Student: The target is the tail terminator from unclassified Caudoviricetes: MVVVKDETPYANIELVLMEFLKTFGETDTVVPPDGVKGIQINRMAGEPDDGLTDYPRVRVLVYDDDYVEAQRTAEKIRQRIYTLDNGGHIVMPPEADVDLAGKTVLFDTARGDVPPENEAYPNPERVQVSGYYAFSLRRPN

The starting nanobody, numbered sequentially, is: DVQLVESGGGLVQPGGSLRLSCAASESGFSLRARAWYRQGPGEQRELVAVITSRGRTNYADSVKGRFTISRDNAKNMVYLLMSNLRPEDTAVYYCNRGRDAPWGQGTQVTVSS

Folding the sequences together gives this model.
Amino acid sequence: MVVVKDETPYANIELVLMEFLKTFGETDTVVPPDGVKGIQINRMAGEPDDGLTDYPRVRVLVYDDDYVEAQRTAEKIRQRIYTLDNGGHIVMPPEADVDLAGKTVLFDTARGDVPPENEAYPNPERVQVSGYYAFSLRRPN
Amino acid sequence: DVQLVESGGGLVQPGGSLRLSCAASESGFSLRARAWYRQGPGEQRELVAVITSRGRTNYADSVKGRFTISRDNAKNMVYLLMSNLRPEDTAVYYCNRGRDAPWGQGTQVTVSS
Repeated sequence: MVVVKDETPYANIELVLMEFLKTFGETDTVVPPDGVKGIQINRMAGEPDDGLTDYPRVRVLVYDDDYVEAQRTAEKIRQRIYTLDNGGHIVMPPEADVDLAGKTVLFDTARGDVPPENEAYPNPERVQVSGYYAFSLRRPN
Repeated sequence: DVQLVESGGGLVQPGGSLRLSCAASESGFSLRARAWYRQGPGEQRELVAVITSRGRTNYADSVKGRFTISRDNAKNMVYLLMSNLRPEDTAVYYCNRGRDAPWGQGTQVTVSS
């Protein structure tokens, strides 16, 4: 008896969000270089999957030299993420990662915990505004 | 993850020029900023130049007007053209996505009379 029905990997949520949010700035999983207005995206611990649906938590950090702009960008990101809630989807471009290229990532839910907030950052010339989001999504198809 | 390999360093006289290269194997390179850093003897690594995915550039004050960062997204390459080199430009040069990403071995640039 086969106990595994689908071996397709769950979507790498970091790569998906790097594509989805790229219009707001330079996206990556690491702190952007000084002077770059960027968006750092990291998968955090989430809930265990159930074999059909992945439940990642993700932090999204906006970097800017101006607090008002960083907060504005973070709020735009929050609203864009909310468009994925309740059946939203992302079609990955053909140049994306091999496991995602040309595939559709379908979201069941996309929710934030709190409004974006300013976090202390060691570099005084740079502002960091954080947002935390929880998703549920199916394997890409 | 991303593997970045620096090359093009060497020994050069003051006033000379070198072009450093940064090769990346990752698909989607055009989506990410890339930067050159350098670390001189006994110093901390410092940012030298940055280029965004759309080609916007920024430079440390100490190299403005002498160094040019550029990219070729089709070849997954980033370059640093260094002109009018000075002894204080002597350092190991690193290409990276940011300070928190894994560092490569770097490429040594030595400017001596």

Tutor: All structures and binding effects here are computed, with none measured.

Student: Does binding get worse or better with N58K?

Tutor: Better, by prediction. In the binder's CDR2, N58 has no steady contact, while the longer lysine just reaches target G35. Elsewhere, binder S27 gains packing on target L15 and D97 and a hydrogen bond to the latter, while binder R97 loses its hydrogen bond to target T29. The benefit may therefore be partly indirect. This design becomes the parent.

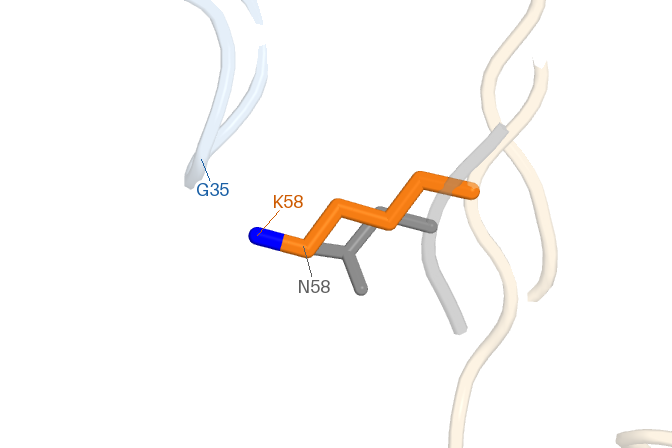
N58K near target G35, with the old side chain gray, the new one orange and target residues blue. Dashes in these pictures mark polar contacts in a single prediction; only those that persist from model to model count as bonds in the text.

Student: Relative to the parent, would V50A/R99E/D100L raise or lower binding?

Tutor: Lower it sharply, the prediction says, and no reliable pose emerges. The parent's V50 rests on target P33 and V36, and its D100 on target V31. Alanine may leave a hydrophobic gap, and glutamate at 99 could repel nearby target D34, but these effects cannot be separated.

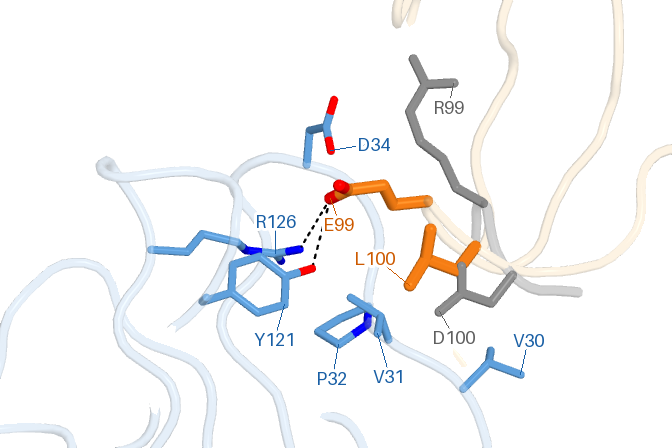
R99E and D100L with target V30, V31 and D34.

Student: Does G28W/L31R/D100R enhance binding?

Tutor: No, predicted binding falls. In CDR1, tryptophan packs on target L15 and M18, where glycine only grazed L15. But L31 lay against the target helix at M18, E19 and K22, and arginine merely brushes target E26. Binder R100 loses target V31, and binder S27 loses its contacts. Hydrogen bonds gained elsewhere apparently cannot compensate.

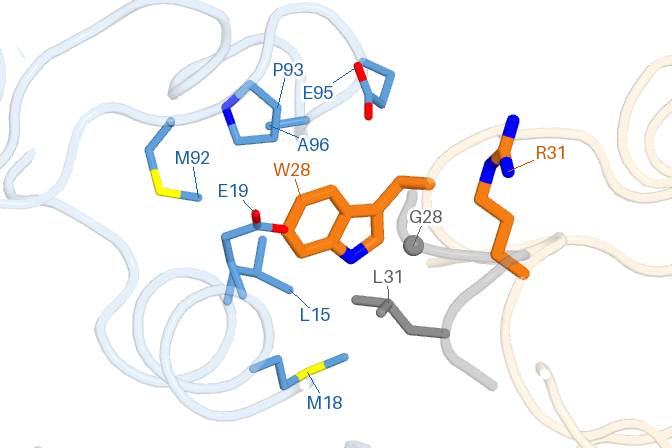
L31R and G28W near target L15, M18 and E19, with the old binder laid onto the new pose.

Student: Is G98F a gain or a loss?

Tutor: A large predicted loss, with no dependable pose. This CDR3 glycine sits lightly against target V30, V31 and P33. An aromatic ring probably has no room so close to that loop.

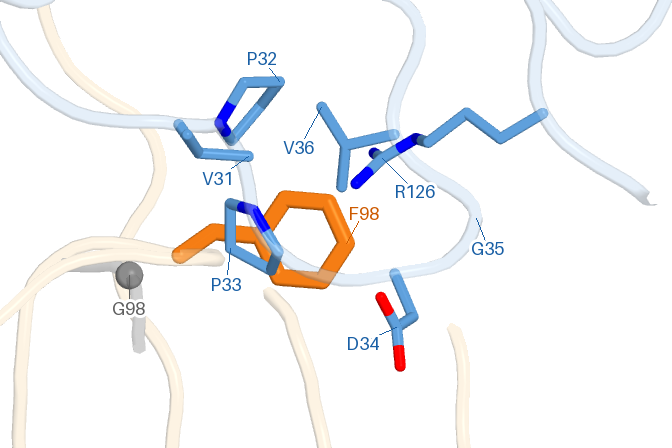
G98F laid onto the parent's pose, near target V31, P32 and P33.

Student: Classify binding with V50I/R99V/D100N as increased, decreased or unchanged.

Tutor: Greatly decreased in the model, which cannot place the binder with confidence. Isoleucine might crowd target P33 and V36, where valine fits, but both CDR3 residues near target V31 change too, so the cause stays open.

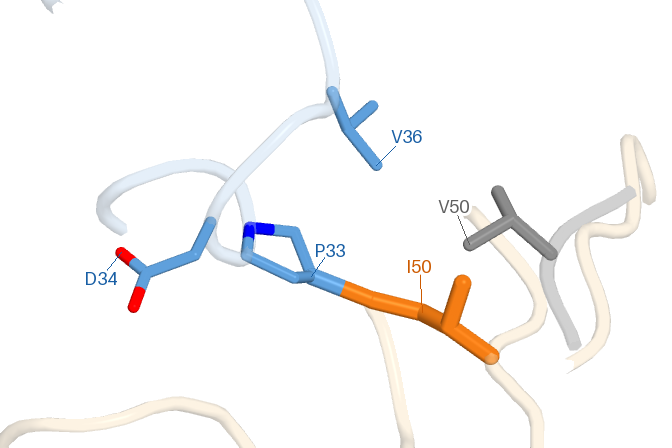
V50I with target P33, D34 and V36.

Student: Is complex formation favoured or disfavoured by D100Y?

Tutor: Neither; it is predicted to stay about level. Tyrosine packs on target V31 as aspartate did, suggesting that the charge is dispensable. Binder A35, L47 and V50 lose packing on target P33, D34 and V36, respectively. The parent stays.

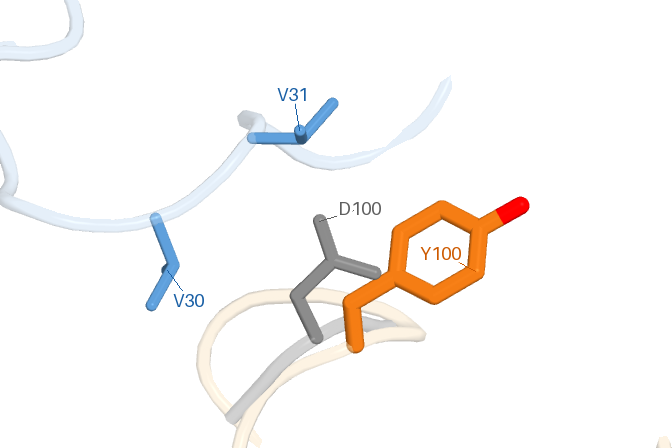
D100Y beside target V30 and V31.

Student: Is binding worse or better with S27H/L31R/R54Q?

Tutor: Worse, most likely. Histidine loses serine's packing on target L15 and D97, along with the hydrogen bond. Arginine at 31 again abandons the helix, and glutamine at 54 trades slight contact with target K22 and T23 for a brush with E26. Both L31R designs decline, hinting that leucine matters, though neither isolates it.

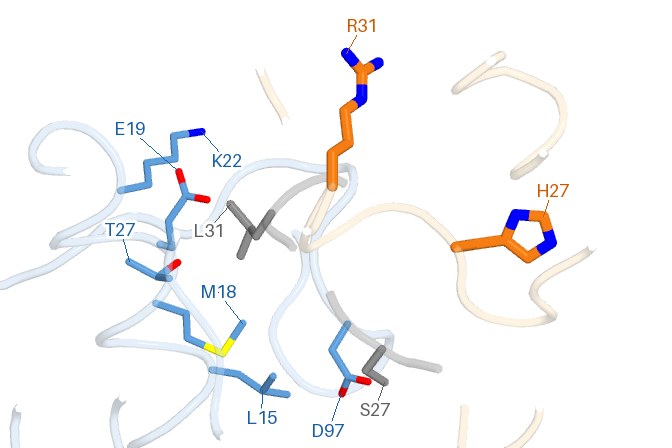
L31R and S27H with target L15, M18, E19, K22 and D97.

Student: Would R32Y/S53V/D100S be expected to raise or lower binding?

Tutor: Lower it greatly, with no convincing pose predicted. Binder R32 packs on target M18 and forms a salt bridge with D28, which tyrosine cannot make. Valine lacks the hydroxyl that binder S53 offers target E26. Either loss could matter, as could the change beside target V31.

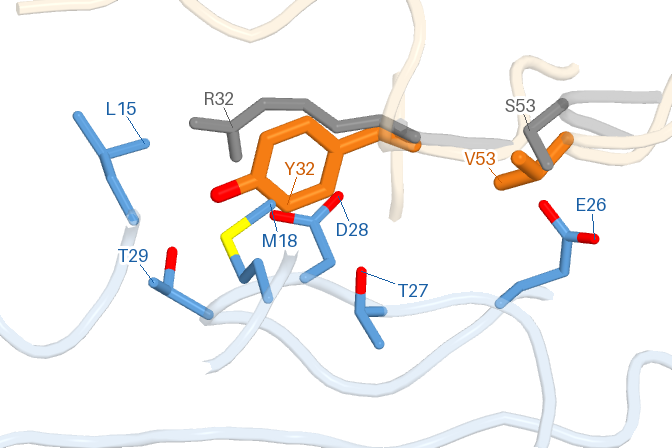
R32Y and S53V laid onto the parent's pose, near target M18, E26 and D28.

Student: Does S53T/R97S/D100A improve binding?

Tutor: No, computed binding drops steeply and the pose becomes uncertain. Binder R97, in CDR3, packs on target V30 and pairs with D28; serine has neither its reach nor its charge. That is a plausible cause, although the substitutions facing target E26 and V31 may contribute.

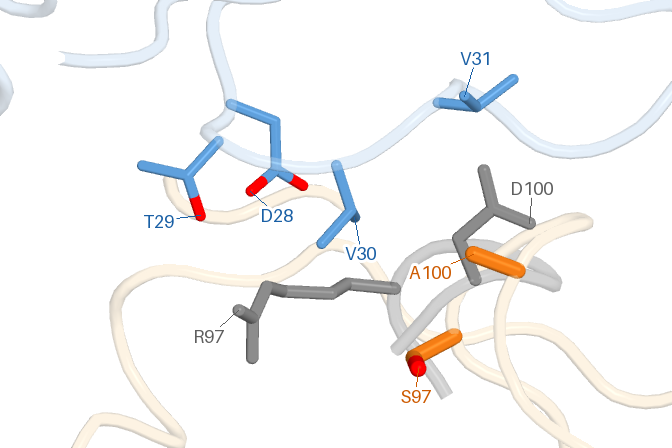
R97S and D100A with target D28, T29, V30 and V31.

Student: In your view, is A33H a gain or a loss?

Tutor: Seemingly a heavy loss, as the model finds no trustworthy pose. This CDR1 alanine packs against E26 on a target strand, in a space probably too tight for histidine's ring.

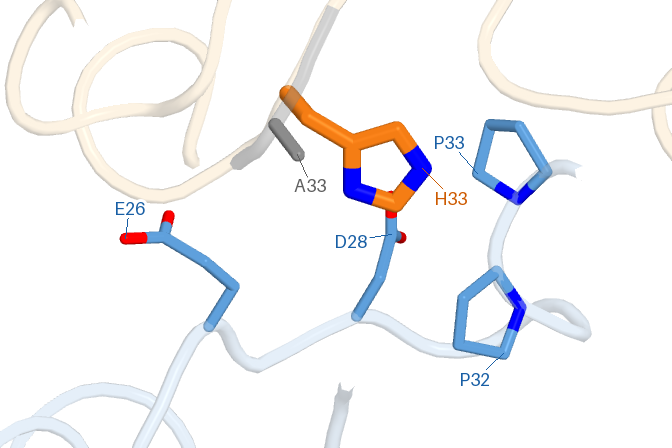
A33H with target E26, D28 and P33.

Student: How would you classify G98W's effect on binding?

Tutor: A large predicted decrease, leaving no settled pose. Like phenylalanine, tryptophan puts a bulky ring where glycine skims target V30, V31 and P33, strengthening the inference that space is scarce.

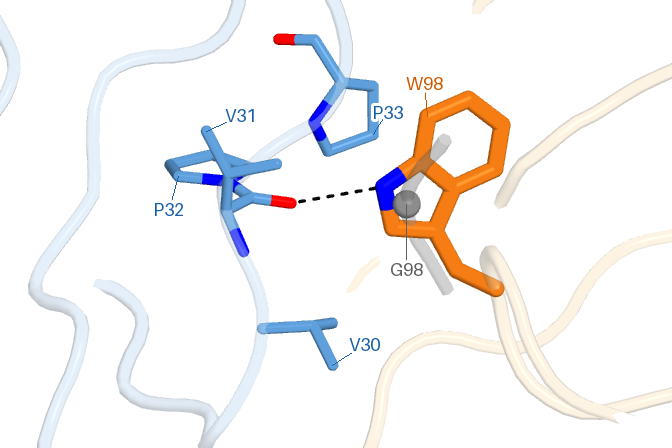
G98W beside target V30, V31 and P33.

Student: Does R34M/R54Q/R56K favour or disfavour the complex?

Tutor: It strongly favours it in the prediction, and becomes the parent. Yet none of the new side chains touches the target steadily, and of the old ones only R54 grazed it, at K22 and T23. Binder K58 now packs on target G35 and hydrogen-bonds to its backbone, and binder R97 regains its bond to target T29, while packing on target V36 and V31 fades. The effect looks indirect, and the contacts do not reveal which substitution is responsible.

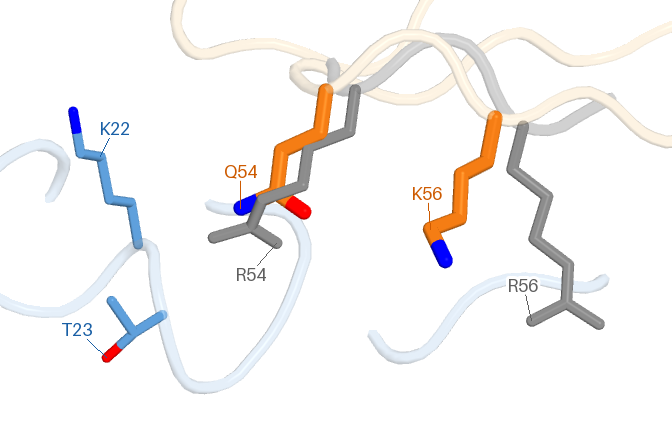
R54Q and R56K near target K22 and T23.

Student: Does binding get worse or better with G28T/R32L/G98S?

Tutor: Most likely neither, so the parent stays. Leucine keeps packing on target D28 but loses the salt bridge and target M18. Threonine only skims the helix, and binder S27 and R97 lose hydrogen bonds. Serine at 98, however, packs on target V30 and bonds to V31's backbone, so a small residue can fit there. Gains and losses may cancel.

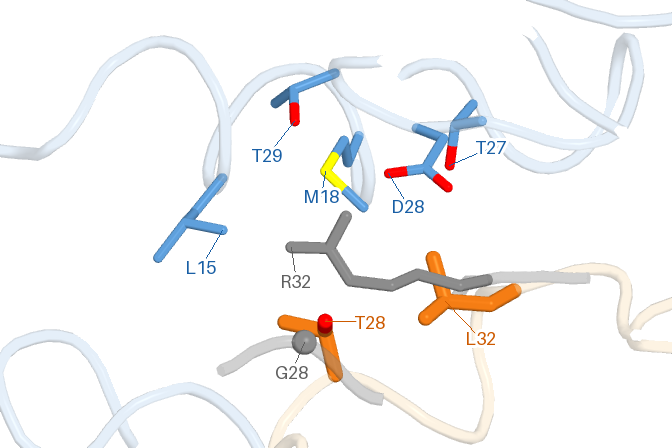
R32L and G28T with target L15, M18 and D28.

Student: Would R32Y/A33S/K58Y raise or lower binding?

Tutor: Lower it markedly, by prediction, with no credible pose. The tyrosines replace the binder's salt bridge to target D28 and its lysine bond to target G35, while serine adds polarity against target E26 and P33. Since the leucine design copes without that bridge, ring bulk or the other substitutions may matter more.

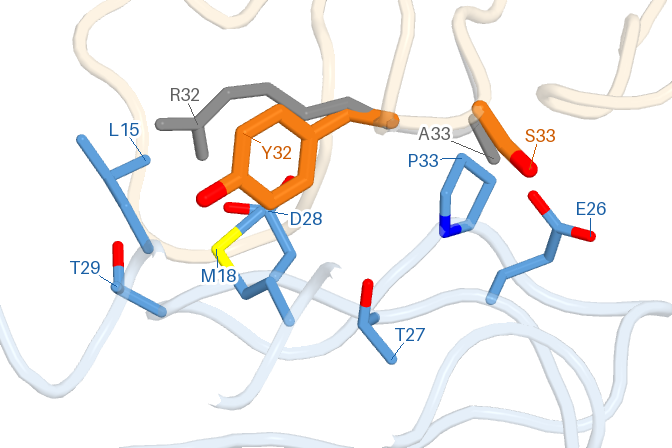
R32Y and A33S laid onto the parent's pose, near target M18, E26, D28 and P33.

Student: Does L31S/S53D/R99N enhance binding?

Tutor: No, modelled binding is much weaker and the pose unreliable. Serine gives up leucine's cover of target M18 and E19, and aspartate at 53 puts a negative charge beside target E26. Both are likelier causes than replacing binder R99, which has no steady contact.

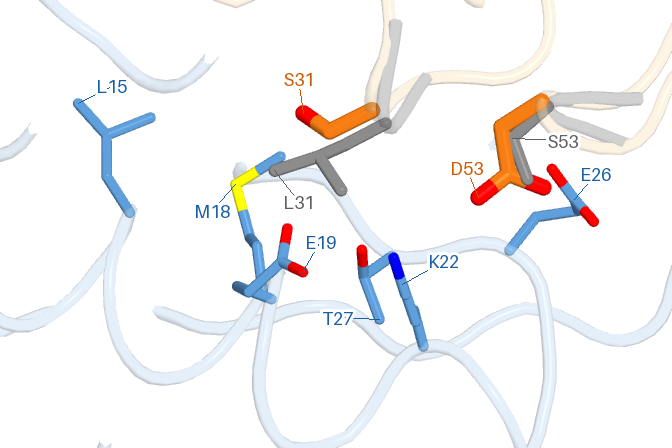
L31S and S53D laid onto the parent's pose, near target M18, E19 and E26.

Student: Is R97K a gain or a loss?

Tutor: A large computed loss, with no secure placement. Arginine pairs with target D28, hydrogen-bonds to T29 and packs on V30. Lysine keeps the charge, so arginine's reach and flat, branched tip probably matter.

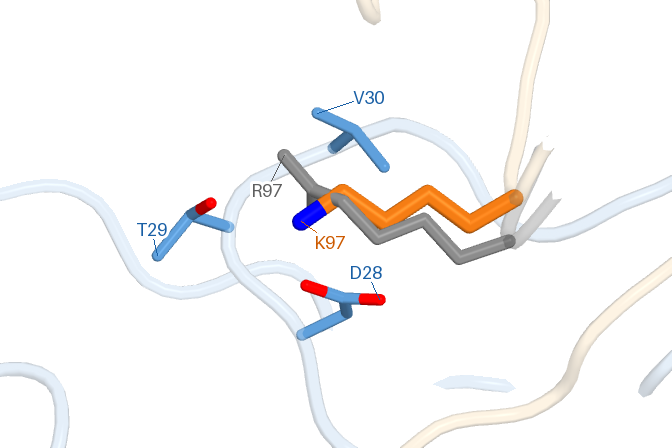
R97K with target D28, T29 and V30.

Student: Classify binding with S27Q/A33Y/R97L.

Tutor: Predicted to be far lower, without a firm pose. Leucine cannot pair with target D28, tyrosine probably crowds target E26 and P33, and glutamine may overshoot serine's bond to target D97. Positions 33 and 97 have each proved sensitive alone in the model.

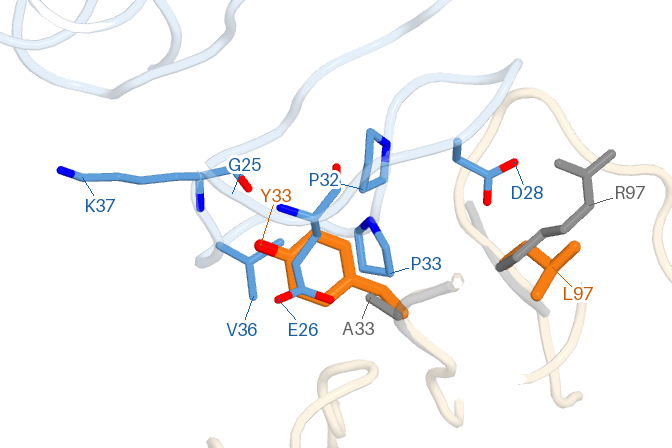
A33Y and R97L laid onto the parent's pose, near target E26, D28 and P33.

Student: Is complex formation favoured or disfavoured by R32P/A35L/D100T?

Tutor: Strongly disfavoured in the prediction, and the pose is unresolved. Proline removes the salt bridge to target D28 and may distort CDR1, while leucine may overfill alanine's place against target P33. Binder D100 only grazes target V30 and V31, making it a weaker suspect.

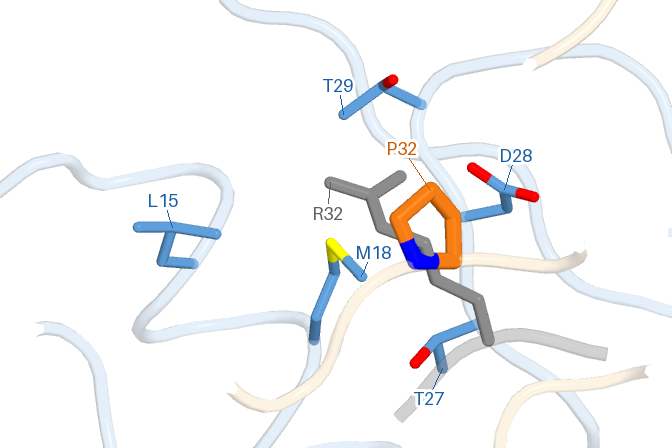
R32P with target M18, T27 and D28.

Student: Which design is best overall?

Tutor: R34M/R54Q/R56K/N58K has a confidently modelled interface and is predicted to bind far better than the start: DVQLVESGGGLVQPGGSLRLSCAASESGFSLRAMAWYRQGPGEQRELVAVITSQGKTKYADSVKGRFTISRDNAKNMVYLLMSNLRPEDTAVYYCNRGRDAPWGQGTQVTVSS

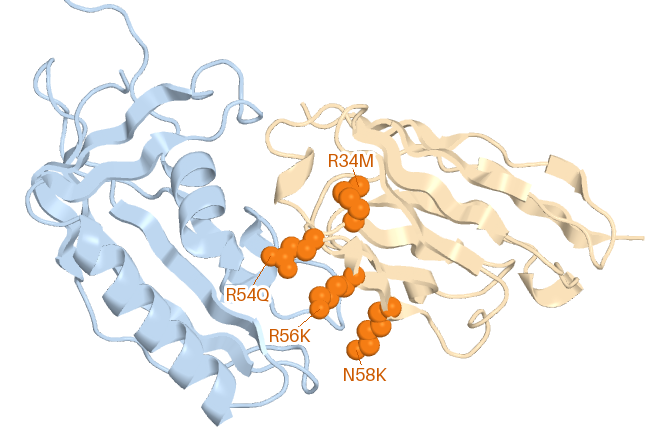
The final complex, with the target pale blue, the binder pale orange and changed side chains as orange spheres.

Student: What does this target want from a binder?

Tutor: The predictions favour arginine at binder 97, engaging target D28, T29 and V30, with R32 as a second, seemingly less essential partner for D28. They favour leucine at 31 on the target helix, serines at 27 and 53 bonding to target D97 and E26, and lysine at 58 reaching target G35. Binder A35, L47, V50 and A101 pack along the target loop, and M34, Q54 and K56 help as a set.

They argue against rings at 33 and 98, where small residues fit, and against even lysine at 97. Less certainly, since these come only in combinations, avoid polar residues at 31, tyrosine or proline at 32, and replacing V50 or S53.